The target was a DUF5753 domain-containing protein from Actinomycetes.

Target sequence: MRSEPSRWAQQRPFLLDLCRAWKADLETRGLARSVVVELYPESVRAPTTPWDWWLSFDLDGTEFDALVVPDHSVAVFEDSTGVFDDHVKLGDVPAYLERRMKESRSAPA

Starting nanobody, numbered sequentially along its chain: EVQLVESGGGVVQPGGSLRLSCAASGFTSNVNIDYWYRQAAGIERELIAAIMPGGNAYYVDSVKGRFTISRDNSENTMYLQMNSLRAEDTGLYYCARIDLSLLRELRETGNFPSWGQGTLVTVSS

In silico complex, binder last:
Amino acid sequence: MRSEPSRWAQQRPFLLDLCRAWKADLETRGLARSVVVELYPESVRAPTTPWDWWLSFDLDGTEFDALVVPDHSVAVFEDSTGVFDDHVKLGDVPAYLERRMKESRSAPA
Amino acid sequence: EVQLVESGGGVVQPGGSLRLSCAASGFTSNVNIDYWYRQAAGIERELIAAIMPGGNAYYVDSVKGRFTISRDNSENTMYLQMNSLRAEDTGLYYCARIDLSLLRELRETGNFPSWGQGTLVTVSS
């Protein structure tokens, strides 16, 4: 029996392009020397992951894990601090991560 | 490990209402996304509703205005209130949970929970 592929198939090319744009945007902001943006395929996590839009960001070792929900919001979790935001808009992701990076570097405790 | 158990399914007439429950056992955090899926016989599960840690809820068009997802953190339980039920709502209903604080661990280990048995909803005239 075939899994539900239509949501995945319809949105994946757009989100891959967006991840590339996010990486490029983050690189231009001068926040980090190394910027990694990854989109995880459903097939790697399929049996129990309800979303095939799992994302991760690594900016010079500062790691964020994220999920994209159907209304184009992103739930973002900053791994080292436990800070989260569950309604970041797709267009706001680079600015959101920039703010988190600046806050982490300027708030030593 | 968190386990989720669905309950509250049954047989109802079209236009009727039913409330499904999803009980979590084990330790849970306050940064969970909770979901309801349904599966008609012979086809794939489809997402129907989700609730974010902050309480925002999302619905597919076919259930908007009729179904309400909610969560009671004090009872470690999520609900799906289903009103104005239709024959096409018949199916097996499953809940799921993703703990945002564990995404990295899940990515690295691959130890995702299995689907539960679900709870059956039958809407028949």

All structures and effects on binding described here were computed, not measured.

## Step 1: G54R

G54, in the binder's CDR2, hydrogen-bonded through its backbone to target D86 before its replacement by arginine. Predicted affinity was essentially unchanged, and the starting design remained the running best. R54 lay against target F84 and bonded to that residue's backbone instead, so one interaction probably just stood in for another.

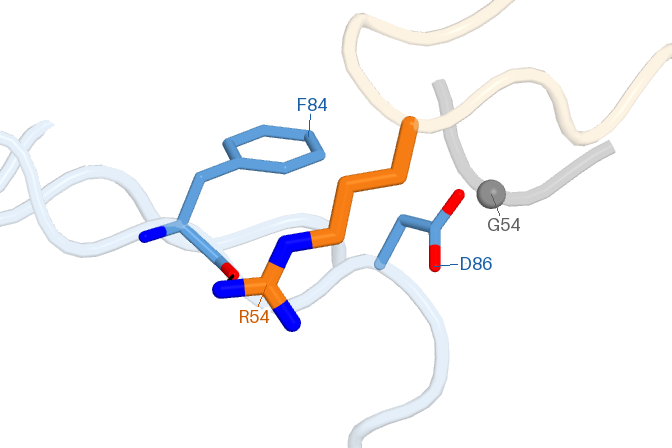
G54R near target F84 and D86, with the old side chain in gray, the new one in orange and target residues in blue. Dashes in these pictures mark polar contacts in a single prediction; some don't hold up in repeat predictions, and the text doesn't count them.

## Step 2: N56R and Y58F

Two CDR2 replacements came together: N56, which only grazed target H87, became arginine, and Y58, which rested on target V69 and D71, became phenylalanine. The pair came out ahead in the prediction and gave the new running best. R56 formed a salt bridge with target D71 and reached D86 and H87, while F58 kept the tyrosine's contacts. A positive charge in this acidic patch was a plausible cause, although this step alone could not separate the replacements.

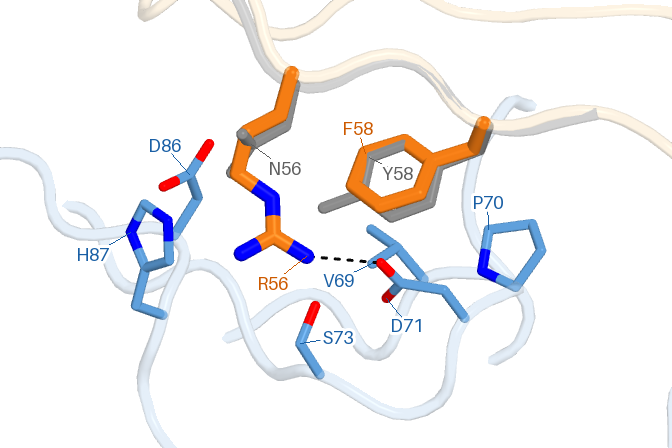
N56R and Y58F among target V69, D71, D86 and H87, with the old binder laid onto the new pose.

## Step 3: P53Y

Tyrosine replaced P53, a CDR2 residue lying against target F84. The design was predicted to bind worse and was set aside. Y53 still met F84, but several contacts disappeared elsewhere, including that of binder F58 with target D71. The larger ring found no new partner, and proline's rigidity may have been helping to shape the loop.

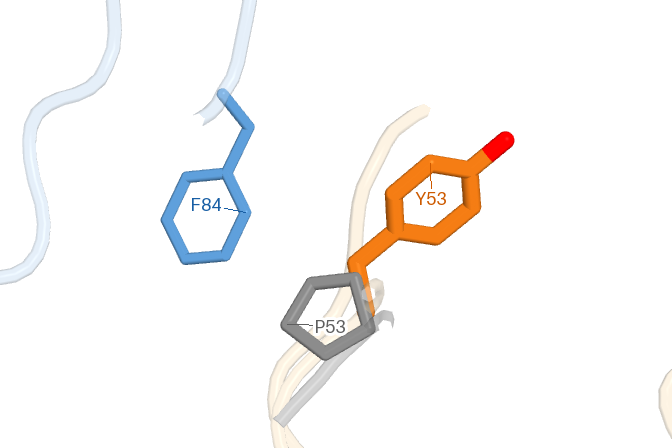
P53Y beside target F84.

## Step 4: L100H

In CDR3, L100 touched the target's aromatic F77 and F84. Its replacement by histidine was computed to be unfavorable, so leucine stayed. H100 hydrogen-bonded to the backbone of target D79 and G82, and the binder shifted, taking its I33 and Y35 off target P50. The polar bonds apparently did not repay the loss of hydrophobic contact.

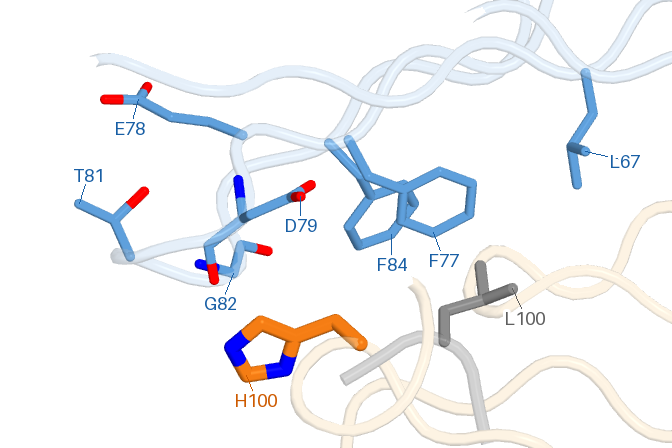
L100H with target F77, D79, G82 and F84.

## Step 5: P53A

The CDR2 proline against target F84 was next changed to alanine. Predicted affinity decreased, and the running best stood. A53 preserved the F84 contact, and the minor changes elsewhere offered no clear explanation. Since both a small and a large side chain had fallen behind here, proline's constraint on the backbone seemed the likeliest thing missing.

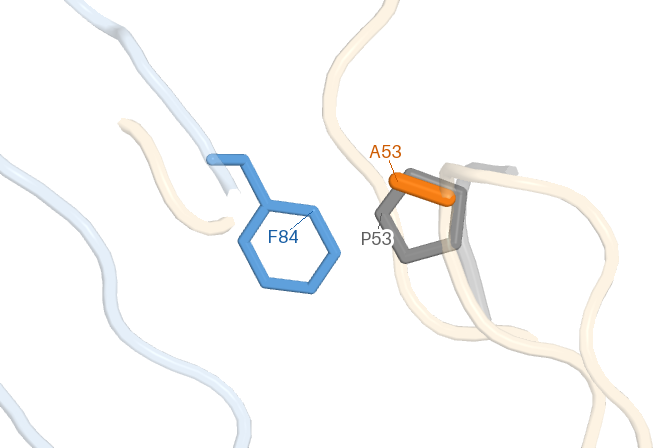
P53A beside target F84.

## Step 6: G54S

Serine replaced CDR2 G54, which had no consistent target contact in the running best. This design was expected to be a stronger binder and was carried forward. S54 hydrogen-bonded to target D86 through both its backbone and its side chain. A short hydroxyl group probably suited the nearby carboxylate, whereas the long arginine tried earlier had engaged target F84.

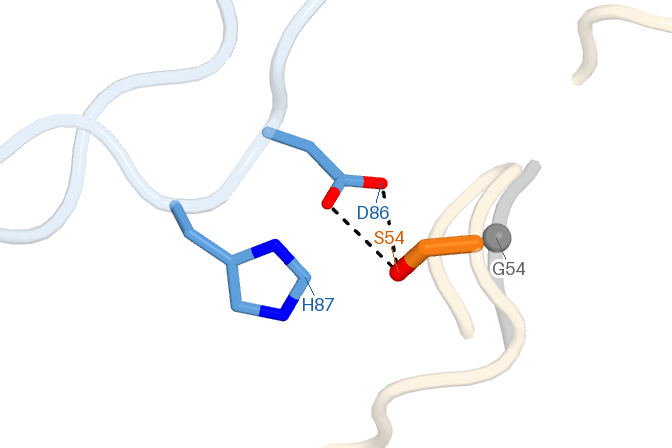
G54S with target D86 and H87.

## Step 7: L103I

L103 in CDR3 lay across target W54, D65 and L67. With isoleucine there, the design came out behind in the prediction and was dropped. I103 kept W54 and D65 but exchanged L67 for target F77, and binder S54 lost its backbone bond to target D86. Both side chains are similarly hydrophobic, so the position of the branch likely mattered.

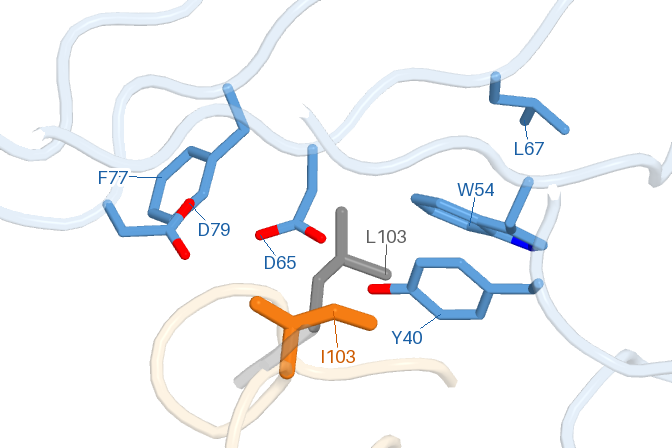
L103I among target W54, D65, L67 and F77.

## Step 8: L106Q

Glutamine took the place of CDR3 L106, which leaned on target W54. Predicted affinity decreased sharply, and leucine was retained. Q106 made no lasting target contact, and the nearby salt bridges rearranged: binder R104 gained target D65, while binder R107 lost target D79. A polar amide was probably a poor substitute for a nonpolar surface beside the tryptophan.

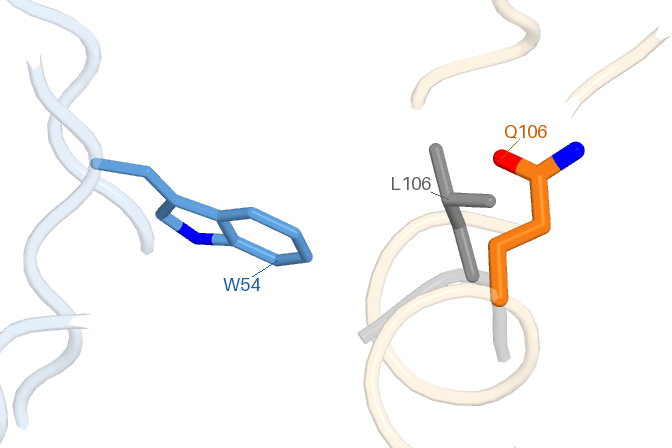
L106Q beside target W54.

## Step 9: V31W

V31 in CDR1, in contact with target F77 and F84, was enlarged to tryptophan. The replacement was computed to be unfavorable and was not kept. W31 touched the same rings, while binder S54 lost its backbone bond to target D86 and binder R107 its salt bridge to target D79. The extra bulk may have disturbed the fit of the other loops.

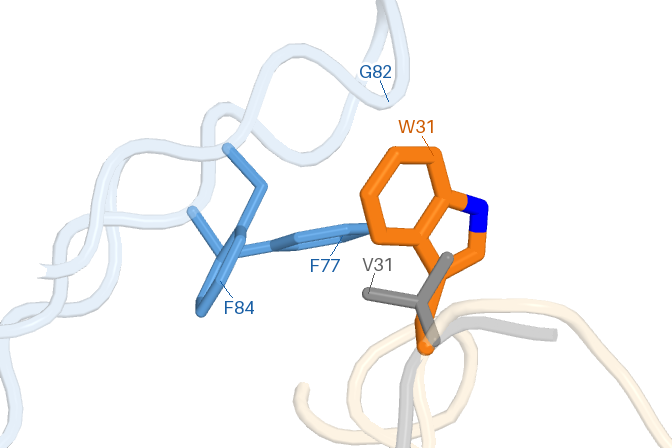
V31W with target F77, G82 and F84.

## Step 10: M52K

Lysine replaced M52, a CDR2 residue resting on target V69 and D86. The design was predicted to bind much worse, leaving the running best unchanged. K52 made a salt bridge with target D71 and hydrogen bonds to S73 and the D86 backbone. However, the V69 contact vanished and the pose moved, separating binder I33 and Y35 from target P50. Stripping water from a charged group at a partly hydrophobic site may have cost more than the new bonds returned.

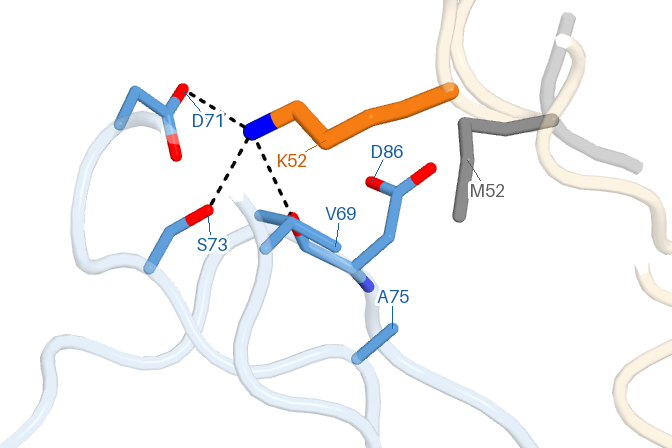
M52K among target V69, D71, S73 and D86.

## Step 11: L106Y

CDR3 L106, against target W54, was this time replaced by tyrosine. The prediction came out about level, and leucine stayed. Y106 only brushed W54, but binder F112 gained a contact with it. Compared with glutamine, an aromatic side chain perhaps kept the surroundings of this tryptophan sufficiently nonpolar, with help from F112.

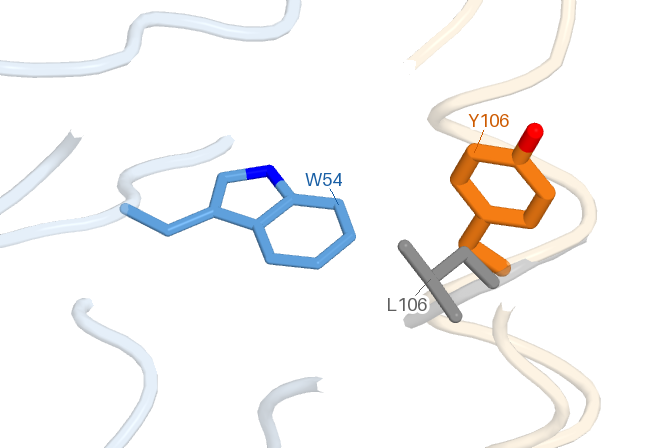
L106Y beside target W54.

## Step 12: L100R

Arginine replaced CDR3 L100, whose partner in the running best was target F77. The result was expected to be a far weaker binder and was discarded. R100 left the ring and hydrogen-bonded to the backbone of target D79. The pose shifted, and binder I33 again lost target P50. As with histidine, a polar group here seemed to unseat the binder.

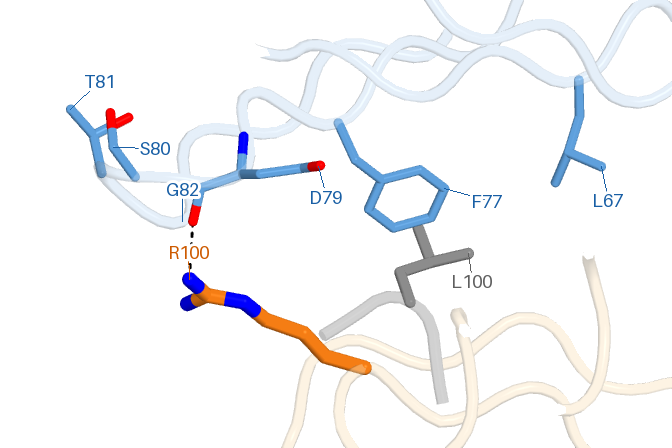
L100R with target L67, F77 and D79.

## Step 13: L100K and G110M

Within CDR3, lysine replaced L100, which touched target F77, and methionine replaced G110, which scarcely reached target Y40. Together they came out far behind in the prediction, and neither was kept. K100 held on to F77 and formed a salt bridge with target D79, while M110 met target W54. The pose nevertheless shifted, with losses like those seen for L100R. That resemblance pointed toward the lysine, but a contribution from methionine could not be excluded.

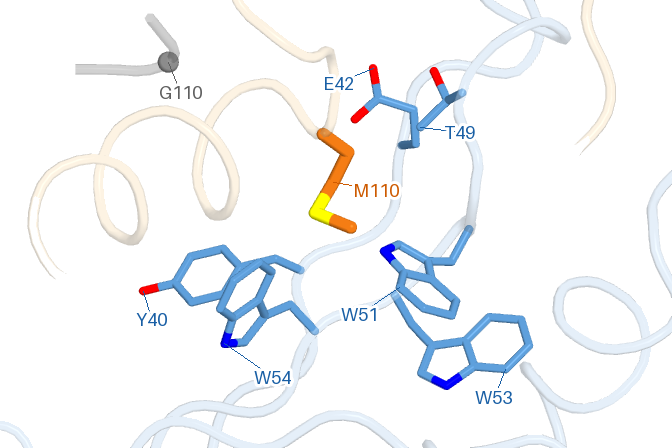
G110M near target Y40, W51 and W54, with the old binder laid onto the new pose.

## Step 14: E108R

E108 in CDR3 made only glancing contact with target Y40, and arginine reversed its charge. Predicted affinity increased, making this the running best. R108 had no steady partner, but the binder settled differently: its Y35 and L47 met target P70 and its E44 met target S6, while its I33 and Y35 left target P50. Direct contacts at position 108 did not explain the gain. A more positive loop may simply have suited the acidic target surface.

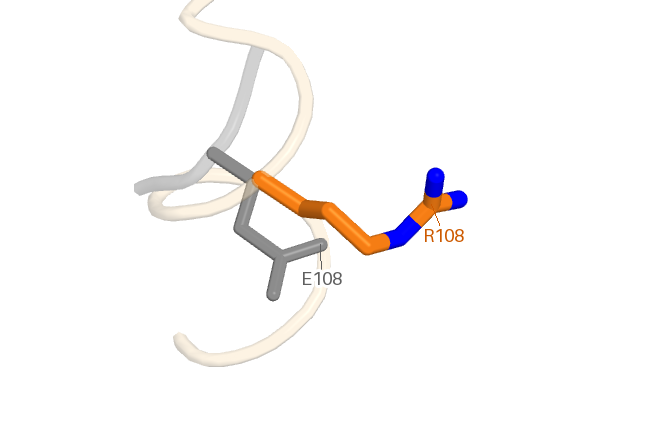
E108R, with no target residue close enough to be drawn.

## Step 15: F58T and D99L

Threonine replaced CDR2 F58, which lay on target P70 and D71, and leucine replaced CDR3 D99, which skimmed target W51. The combination was predicted to bind worse and was left behind. Neither new residue held a target contact, and in the altered pose binder R56 lost its salt bridge to target D86. Removing the ring from P70 was a plausible cause, though neither replacement was tested alone.

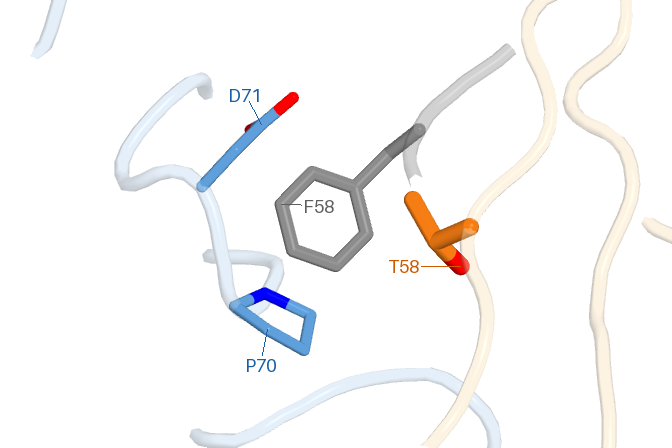
F58T with target P70 and D71.

## Step 16: R56N

By now, CDR2 R56 formed salt bridges with target D71 and D86 and hydrogen bonds with S73, H87 and the D86 backbone. Returning it to asparagine was computed to be strongly unfavorable, so arginine remained. N56 engaged only H87, and binder Y35 and A50 came away from target P70. This reversal isolated the value of R56, which probably lay in its charge and its reach to both aspartates.

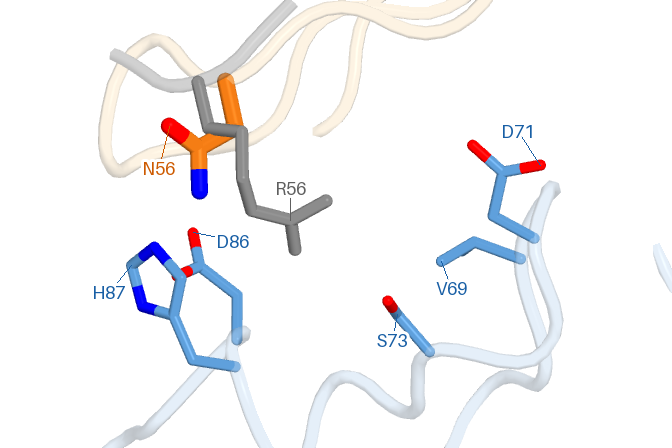
R56N among target D71, S73, D86 and H87.

## Step 17: R104Y

CDR3 R104, which formed a salt bridge with target E63 and touched D79, became tyrosine. Predicted affinity decreased, and the replacement was not adopted. Y104 still lay against E63 but could not pair with its charge, and the binder moved, its Y35 returning from target P70 to P50. This acidic patch appeared to prefer a cation to a neutral ring.

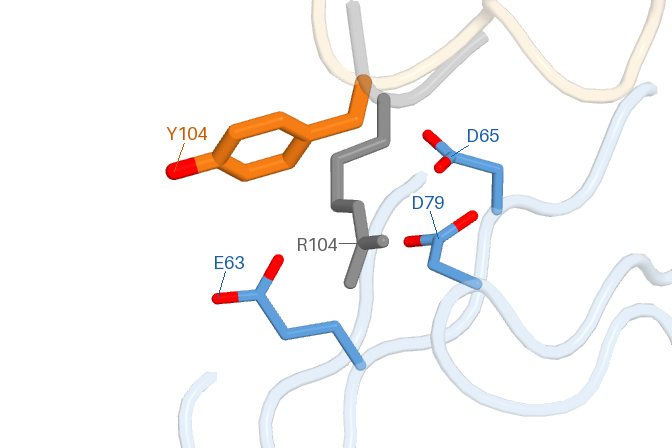
R104Y with target E63, D65 and D79.

## Step 18: Y35L

Leucine replaced Y35, the CDR1 residue against target P70. The design was expected to be a much weaker binder, and tyrosine was kept. L35 met target P50 in a shifted pose, and binder L47 and A50 also lost P70. The larger aromatic side chain may have been supporting this whole group of contacts.

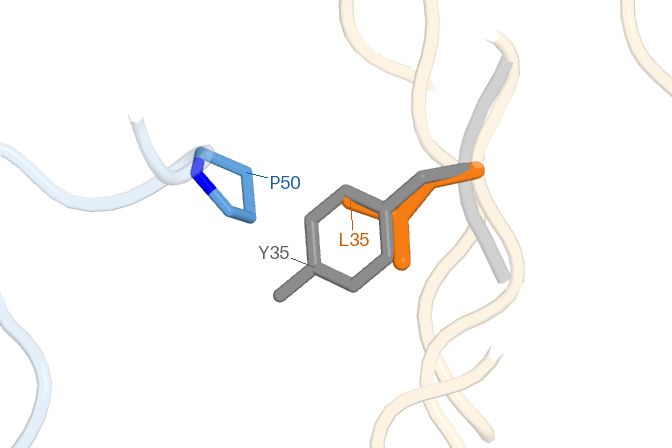
Y35L beside target P50, with the old binder laid onto the new pose.

## The final design and what the predictions favored

The best design came from step 14 and carried G54S, N56R, Y58F and E108R. It was predicted to bind far better than the starting nanobody, and its interface was modelled with confidence.

Final sequence: EVQLVESGGGVVQPGGSLRLSCAASGFTSNVNIDYWYRQAAGIERELIAAIMPSGRAFYVDSVKGRFTISRDNSENTMYLQMNSLRAEDTGLYYCARIDLSLLRELRRTGNFPSWGQGTLVTVSS

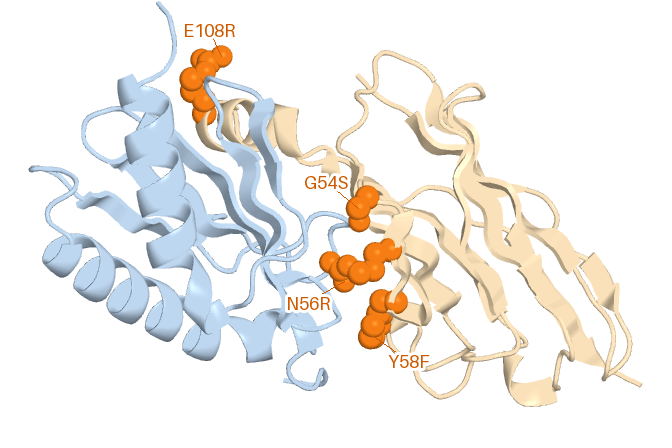
The final complex, with the target in pale blue, the binder in pale orange and side chains that differ from the start as orange spheres.

The predictions favored arginine facing the target's acidic patches. Binder R56 spanned target D71 and D86, and binder R104 paired with target E63. Binder R107, never replaced, bridged target E63 and D65. Arginine was also preferred to glutamate at binder position 108, despite lacking a steady partner, and a small hydrogen-bonding serine at 54 suited target D86.

Against the target's nonpolar residues, the predictions favored hydrophobic binder side chains of a particular shape: V31 on target F77 and F84, M52 on target V69, P53 on target F84, L100 on target F77, and L103 and L106 on target W51 and W54. Tyrosine was tolerated at 106. Binder Y35 and F58 supplied aromatic rings at target P70, with firmer evidence for Y35.

The predictions argued against histidine or a positive charge at binder position 100, lysine at 52 and glutamine at 106. They also disfavored tryptophan at 31, isoleucine at 103, and giving up Y35, P53, R56 or R104. New hydrogen bonds or salt bridges did not raise predicted affinity where the new side chain abandoned its predecessor's hydrophobic contact.